The target is a bacterial RNA-binding S4 domain-containing protein.

Target sequence: MAKVFQLAREDIRLDALLKEAGIASSGGEAKHLIQSGQVRVDGAVELRRSTRLGPGMTVRVGPHELRLAGPPASPTP

Starting nanobody, numbered sequentially along the chain: QVQLVESGGGLVQAEGSLRLSCLVSGDTFSDSYLGWYRQAPGKQREFVARINPGGGTNYADSVRGRFTISKDNSKKTLYLQMGSLQPEDTAVYYCRLASDRVYWGQGTQVTVSS

Here is the predicted structure of the unmutated complex.
Amino acid sequence: MAKVFQLAREDIRLDALLKEAGIASSGGEAKHLIQSGQVRVDGAVELRRSTRLGPGMTVRVGPHELRLAGPPASPTP
Amino acid sequence: QVQLVESGGGLVQAEGSLRLSCLVSGDTFSDSYLGWYRQAPGKQREFVARINPGGGTNYADSVRGRFTISKDNSKKTLYLQMGSLQPEDTAVYYCRLASDRVYWGQGTQVTVSS
């Protein structure tokens, strides 16, 4: 079952996501997970730690699966 | 710099079809996550469809089976084929490109009349 991760903003860096979700304990660990090919975004391996993720995307790392939900209703342009 | 320009919106009858296009300028197209979002009046912008760099696709439950996302890397163009349109699909549709930065188009209006 994918766990829903509620975004605080319109997007998040992949490495920041892993830290905020508690999957990685540090930026270095997040970098390692990503650059060693252990992270999938929407089913494809993603090696770029700075890739911006947004609502509706799914991230899988080992047993963890996150589905990103958009931020709470907020003012838009 | 990356720019996104949507086209193909308009007025269509319920059960009709439209095809949206998003022309992307810049060198990052094939390696980027590309998607469509929509915003109806008074509502939050919501995810519609996405295609990842490897070609895999994902859809919001509300459009699955009716909409098809695709891309043409040589033309740097993202498409959204919308079928079986309903009044609830009325919104401004936005193209989004994400790599290490996020870019949005200015949007194209889709209006579905009953």
């Amino acid at each position: 079952m994918a766990k829903v991760f509620q975004l605080a903003r319109e997007d998040i860096r992949l490495d920041a996501l892993l830290k905020e979700a508690g999957i990685a304990s540090s930026g270095g660990e997040a970098k390692h997970l990503i650059q060693s090919g252990q992270v999938r975004v929407d089913g494809a391996v993603e090696l770029r730690r700075s890739t911006r993720l947004g609502p509706g995307m799914t991230v899988r790392v080992g047993p963890h699966e996150l589905r990103l939900a958009g931020p709470p209703a907020s003012p838009t342009p | 710099q990356v720019q996104l320009v949507e086209s193909g919106g308009g007025l269509v009858q319920a059960e009709g079809s439209l095809r949206l296009s998003c022309l992307v300028s810049g060198d990052t197209f094939s390696d980027s996550y590309l998607g469509w979002y929509r915003q109806a009046p008074g509502k939050q912008r919501e995810f519609v469809a996405r295609i990842n760099p490897g070609g895999g696709t994902n859809y919001a439950d509300s459009v699955r089976g009716r909409f098809t996302i695709s891309k043409d890397n040589s033309k740097k163009t993202l498409y959204l084929q919308m079928g079986s349109l309903q009044p609830e699909d009325t919104a401004v549709y936005y193209c989004r490109l994400a790599s290490d930065r996020v870019y949005w188009g200015q949007g194209t209006q889709v209006t579905v009349s009953s």

Nothing here is measured: every structure and every outcome is a computed prediction.

## Mutant 1: Arg50Tyr

Binder Arg50, in CDR2, forms a salt bridge with target Asp42, hydrogen-bonds to the Ply55–Gly56 backbone and rests on Met57. Arg50Tyr is predicted to favor binding and becomes the running best.

The tyrosine hydrogen-bonds to target Asp42 and lies against Asp42, Gly56 and Met57. Binder Phe47 now meets target Pro55, and binder Asn58 bonds to the target's Gly56 backbone. Combining ring packing with a hydrogen bond to the acid probably outweighs the lost salt bridge.

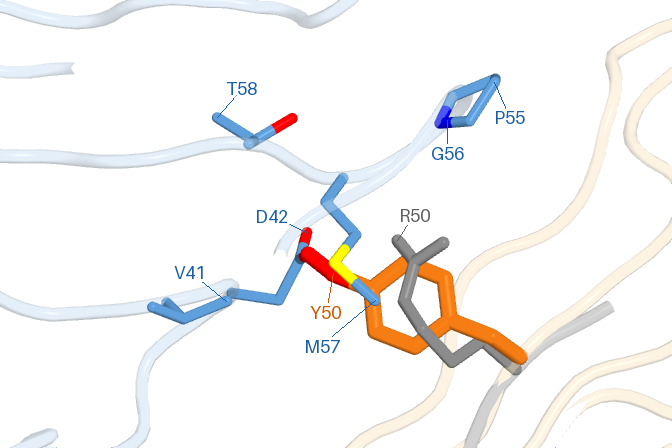
Arg50Tyr, with the old side chain gray, the new one orange, and target residues including Asp42, Gly56 and Met57 blue. In every panel, a dashed line is a polar contact in that particular model; the text counts only contacts that most of the models share.

## Mutant 2: Tyr33Trp

Binder Tyr33, in CDR1, nestles against target Val41, Thr51 and Met57 and hydrogen-bonds to Glu46. Tyr33Trp shows a large loss in predicted affinity.

No reliable pose emerges. The indole may be too bulky here, and it lacks the hydroxyl that serves target Glu46.

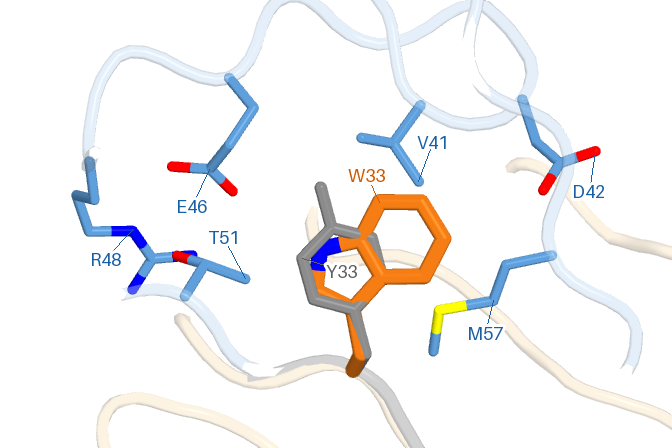
Tyr33Trp laid onto the earlier pose, near target Val41, Glu46, Thr51 and Met57.

## Mutant 3: Tyr33Leu

Leucine replaces the same binder tyrosine, taking its ring away from target Val41, Thr51 and Met57. In this mutant, the binder's modelled hold is much weaker.

The binder cannot be placed with confidence, suggesting that hydrophobicity alone does not replace a flat ring with a polar tip.

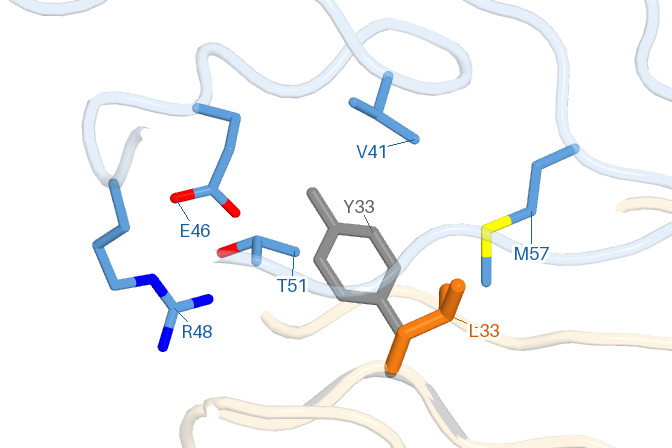
Tyr33Leu laid onto the earlier pose, near target Val41, Glu46 and Met57.

## Mutant 4: Ser99Asp and Arg101Trp

In the binder's CDR3, Ser99 pairs backbone to backbone with target Arg52, which Arg101 only grazes. With Ser99Asp and Arg101Trp, the binder is expected to bind far worse.

The pose is uncertain. Either swap might distort the loop that presents this backbone bond.

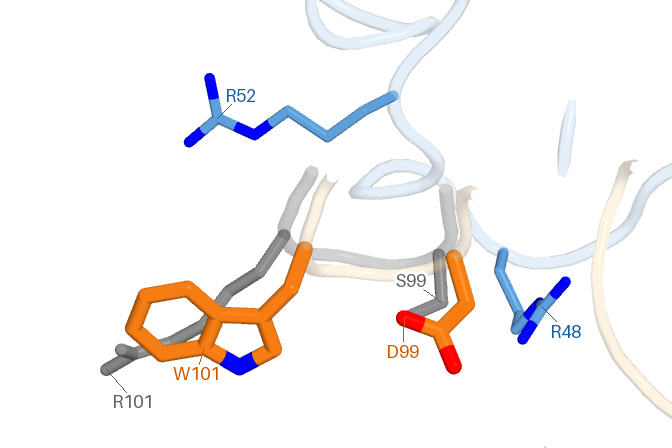
Ser99Asp and Arg101Trp with target Arg48 and Arg52.

## Mutant 5: Asn52Lys and Asp100Tyr

Binder Asn52, in CDR2, hydrogen-bonds to the target's Asp42 backbone, while the backbone of Asp100, in CDR3, bonds to target Arg52. Together, Asn52Lys and Asp100Tyr are predicted to disfavor binding.

The lysine keeps its bond and adds packing against target Asp42 and Ala44, but the tyrosine merely brushes target Ser50 and Arg52. The lost CDR3 bond is a plausible cause, though neither swap is isolated.

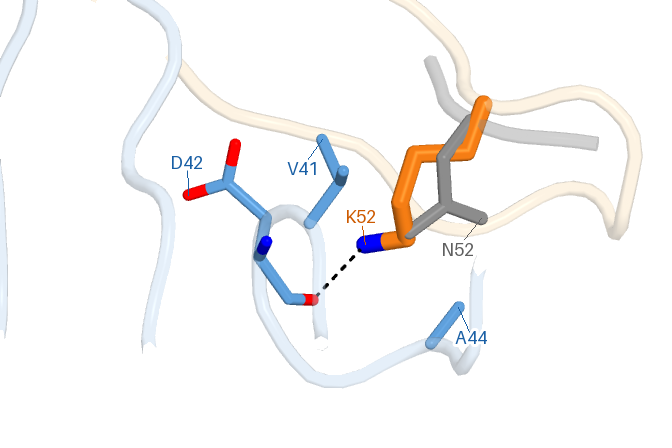
Asn52Lys with target Val41, Asp42 and Ala44.

## Mutant 6: Arg96Glu and Ser99Gly

Binder Arg96, in CDR3, lightly touches target Glu10, Asp11, Arg52 to Gly54 and Met57, and binder Ser99 supplies the backbone pairing. Arg96Glu with Ser99Gly gives a large loss in computed affinity.

No dependable complex results. Glutamate may repel the target's nearby acids, or glycine may loosen the loop.

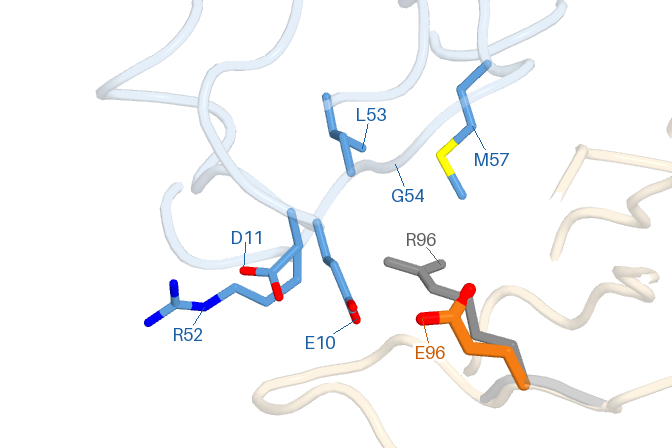
Arg96Glu laid onto the earlier pose, near target Glu10, Asp11 and Arg52.

## Mutant 7: Arg101Asp

Binder Arg101 makes only glancing contact with target Arg52. In the Arg101Asp mutant, the predicted hold is weaker.

The aspartate likewise skims that arginine without forming a salt bridge, and binder Asp100 gains a hydrogen bond to target Ser50. These contacts do not explain the loss.

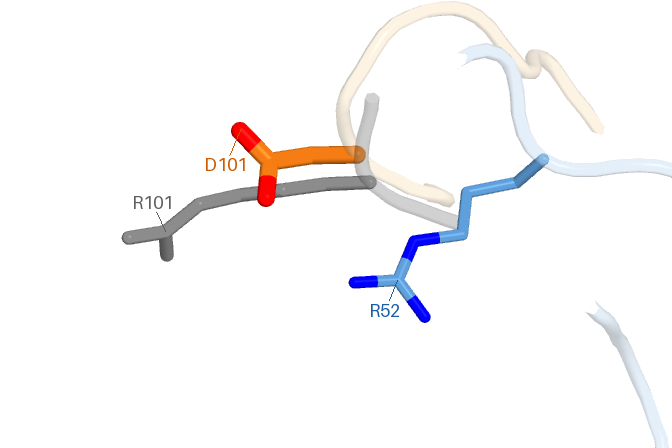
Arg101Asp beside target Arg52.

## Mutant 8: Tyr33Arg and Asn52Met

Binder Tyr33 covers target Val41, Thr51 and Met57, and binder Asn52 bonds to the target's Asp42 backbone. With Tyr33Arg and Asn52Met, the binder ends up binding far worse in the prediction.

Its placement is unresolved. Arginine would bring charge onto a largely nonpolar patch, and methionine cannot donate asparagine's hydrogen bond, so either could contribute.

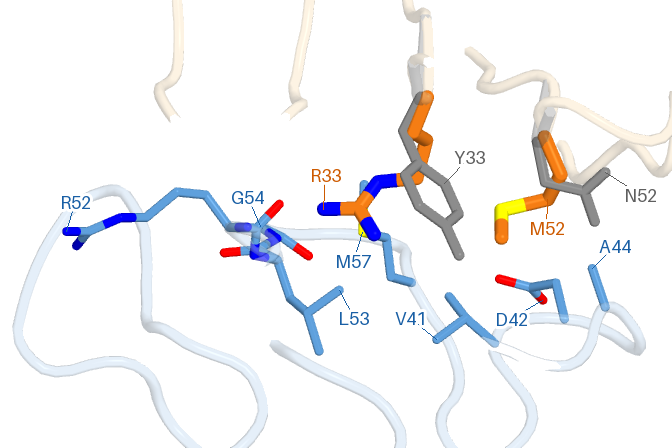
Tyr33Arg and Asn52Met laid onto the earlier pose, near target Val41, Asp42 and Met57.

## Mutant 9: Tyr33Gly

This swap removes the binder side chain that links target Glu46 with the patch around Val41. Tyr33Gly is predicted to strongly disfavor binding.

There is no trustworthy pose. With larger, aliphatic and absent side chains all faring badly, tyrosine looks like a specifically fitted anchor.

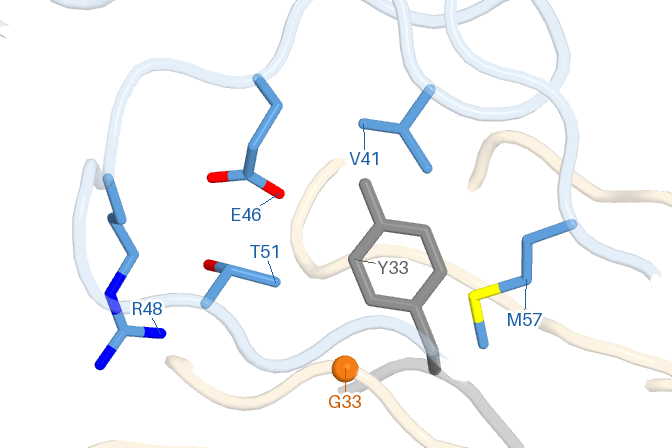
Tyr33Gly with target Val41, Glu46, Thr51 and Met57.

## Mutant 10: Tyr50Glu

Binder Tyr50 hydrogen-bonds to target Asp42 and leans on Gly56 and Met57. Tyr50Glu brings a large loss in modelled affinity.

The binder finds no convincing position. Glutamate gives up the ring and probably repels target Asp42.

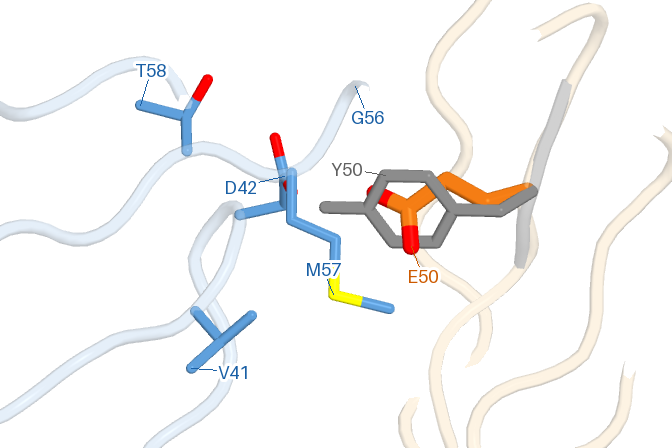
Tyr50Glu laid onto the earlier pose, near target Asp42, Gly56 and Met57.

## Mutant 11: Asp100Leu

Binder Asp100 bonds to target Arg52 through its backbone. In the Asp100Leu mutant, the computed hold is weaker.

Leucine settles against target Ser50, but the backbone bond disappears, as does the packing of binder Ala98 against target Arg52. The side chain seems to influence how the loop sits, even though the backbone makes the bond.

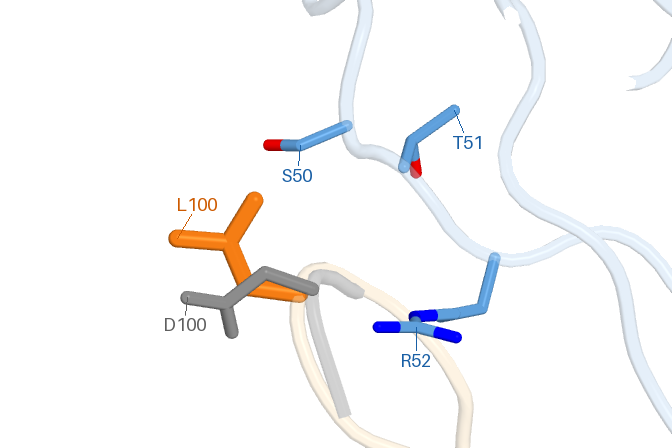
Asp100Leu with target Ser50, Thr51 and Arg52.

## Mutant 12: Asn58Lys and Ala98Gly

Binder Asn58, in CDR2, bonds to the target's Gly56 backbone, and Ala98, in CDR3, sits against target Arg52. With Asn58Lys and Ala98Gly, the binder is expected to bind better, and both join Tyr50 in the running best.

Lysine keeps the Gly56 bond and adds a salt bridge to target Asp42 and a hydrogen bond to Thr58. Glycine hardly reaches target Arg52, but binder Arg96 now bonds to that residue's backbone, and binder Gln44 to the backbone of target Pro71. The gain could reflect the new charge pair, a resettled CDR3 or both.

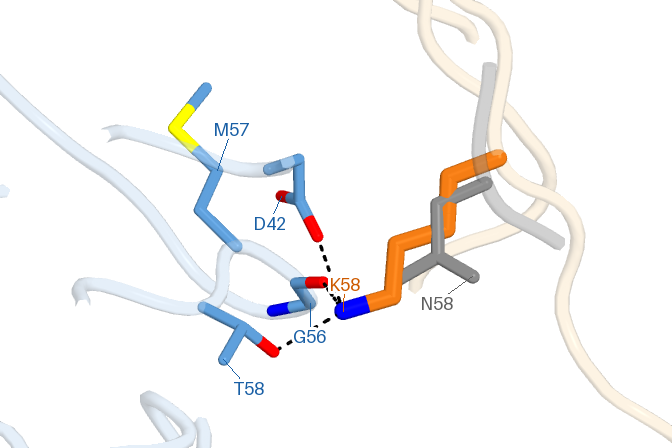
Asn58Lys with target Asp42, Gly56 and Thr58.

## Mutant 13: Tyr50Trp

In the running best, Tyr50 hydrogen-bonds to target Asp42 and contacts both it and Met57. Tyr50Trp is predicted to disfavor binding.

Tryptophan stays on target Met57 but trades Asp42 for a bond to the Pro55 backbone. Binder Gln44 loses target Pro71 and Ala73, suggesting that the larger ring shifts the binder.

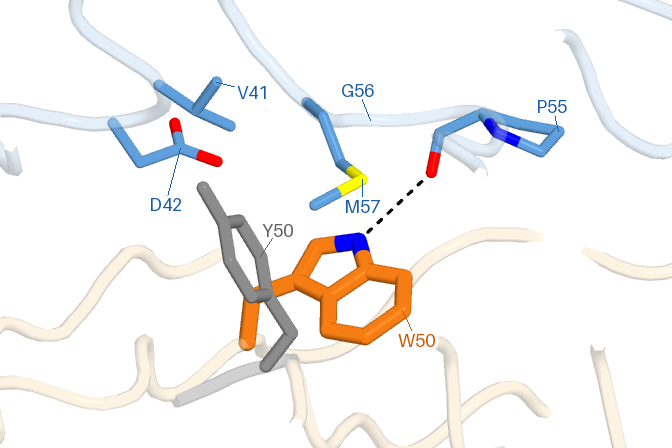
Tyr50Trp with target Asp42, Pro55 and Met57.

## Mutant 14: Tyr50His and Val102Lys

Binder Tyr50 engages target Asp42 and Met57, while Val102, in CDR3, rests against target Asp11 and Arg52. Tyr50His with Val102Lys shows a large loss in predicted affinity.

The pose is too uncertain to read. Histidine may fall short of target Asp42, or lysine may be repelled by target Arg52.

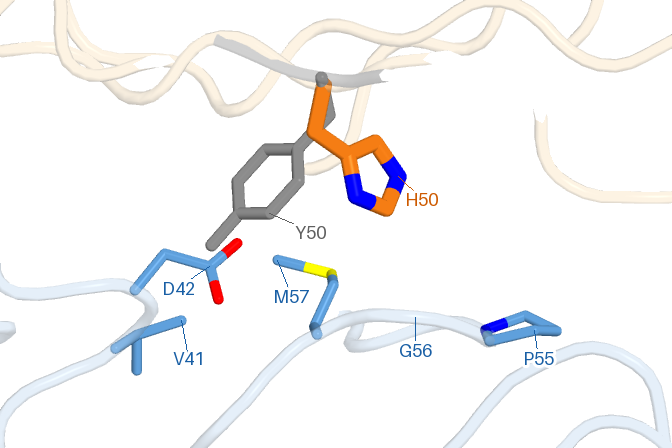
Tyr50His with target Asp42, Gly56 and Met57.

## Mutant 15: Asp31Tyr and Tyr50Lys

Binder Asp31, in CDR1, bonds through its backbone to target Arg48, and binder Tyr50 spans target Asp42 and Met57. With Asp31Tyr and Tyr50Lys, the modelled hold is much weaker.

Tyr31 keeps the backbone bond. Lys50 forms a salt bridge with target Asp42 and bonds to the Gly56 backbone, but leaves Met57. The binder's framework loses Tyr37 and Phe47 packing against target Pro55 and Gly56, and the Gln44 bond to target Pro71. A charge pair seems a poor substitute for the ring, although Asp31Tyr may share the blame.

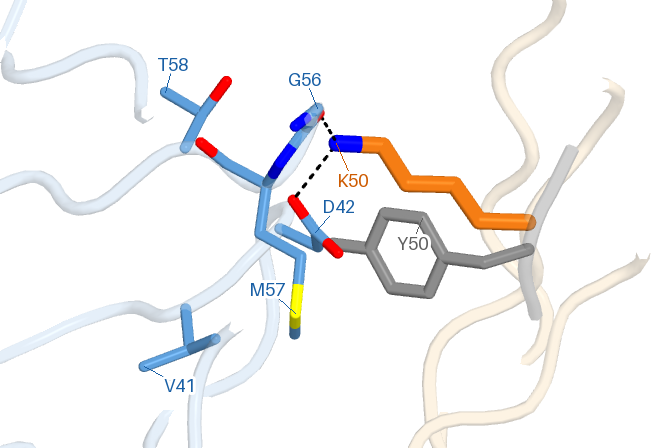
Tyr50Lys with target Asp42, Gly56 and Met57.

## Mutant 16: Asn52Arg

In the running best, binder Asn52 now lies against target Ala44. As for Asn52Arg, the binder is predicted to bind far better, and the swap is kept.

The arginine hydrogen-bonds to the target's Asp42 backbone and packs against that residue. Its reach and positive charge probably suit this acidic loop. Lysine makes similar contacts in mutant 5, where Asp100Tyr may mask a benefit.

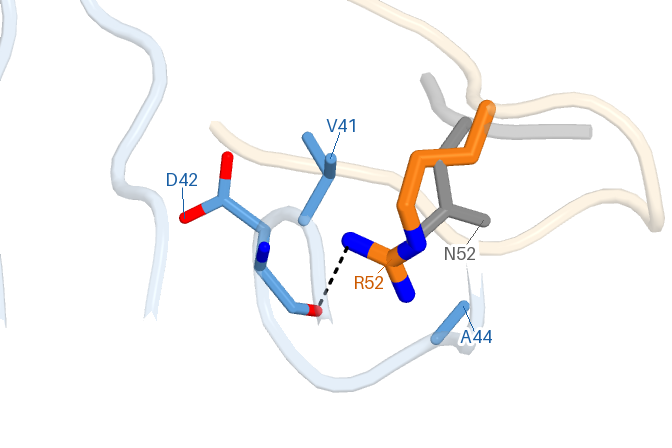
Asn52Arg with target Val41, Asp42 and Ala44.

## The overall best

The best design carries Arg50Tyr, Asn52Arg, Asn58Lys and Ala98Gly. Its interface is confidently modelled, and its predicted binding is far better than the starting nanobody's.

Final sequence: QVQLVESGGGLVQAEGSLRLSCLVSGDTFSDSYLGWYRQAPGKQREFVAYIRPGGGTKYADSVRGRFTISKDNSKKTLYLQMGSLQPEDTAVYYCRLGSDRVYWGQGTQVTVSS

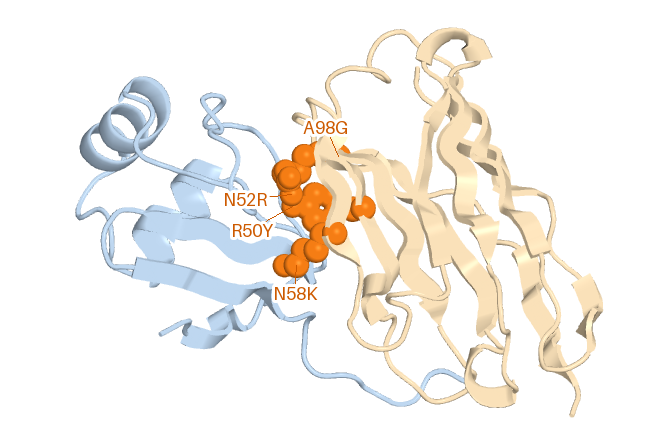
The final complex, with the target pale blue, the binder pale orange and the changed side chains as orange spheres.

## What this target wants

The predictions favor two binder tyrosines, each combining packing with a hydrogen bond to an acid. Tyr33 covers target Val41, Thr51 and Met57 and bonds to Glu46, while Tyr50 touches target Met57 and bonds to Asp42. They also favor long, basic side chains around that aspartate: arginine at binder position 52 and lysine at 58, the latter tested only alongside Gly98.

CDR3 engages target Arg52 through hydrogen bonds from Arg96, Ser99 and Asp100, all involving backbone, and through packing by Val102, so loop shape probably matters. The binder's Asp31 backbone meets target Arg48, and framework Tyr37, Phe47 and Gln44 add support at target Pro55, Gly56, Pro71 and Ala73.

The predictions argue against replacing either tyrosine, even with tryptophan, and against charge at binder position 50. They also disfavor bulky hydrophobic residues at 100 and an acid at 101. Swaps at binder positions 96, 99 and 102 call for caution, though that evidence comes only from double mutants.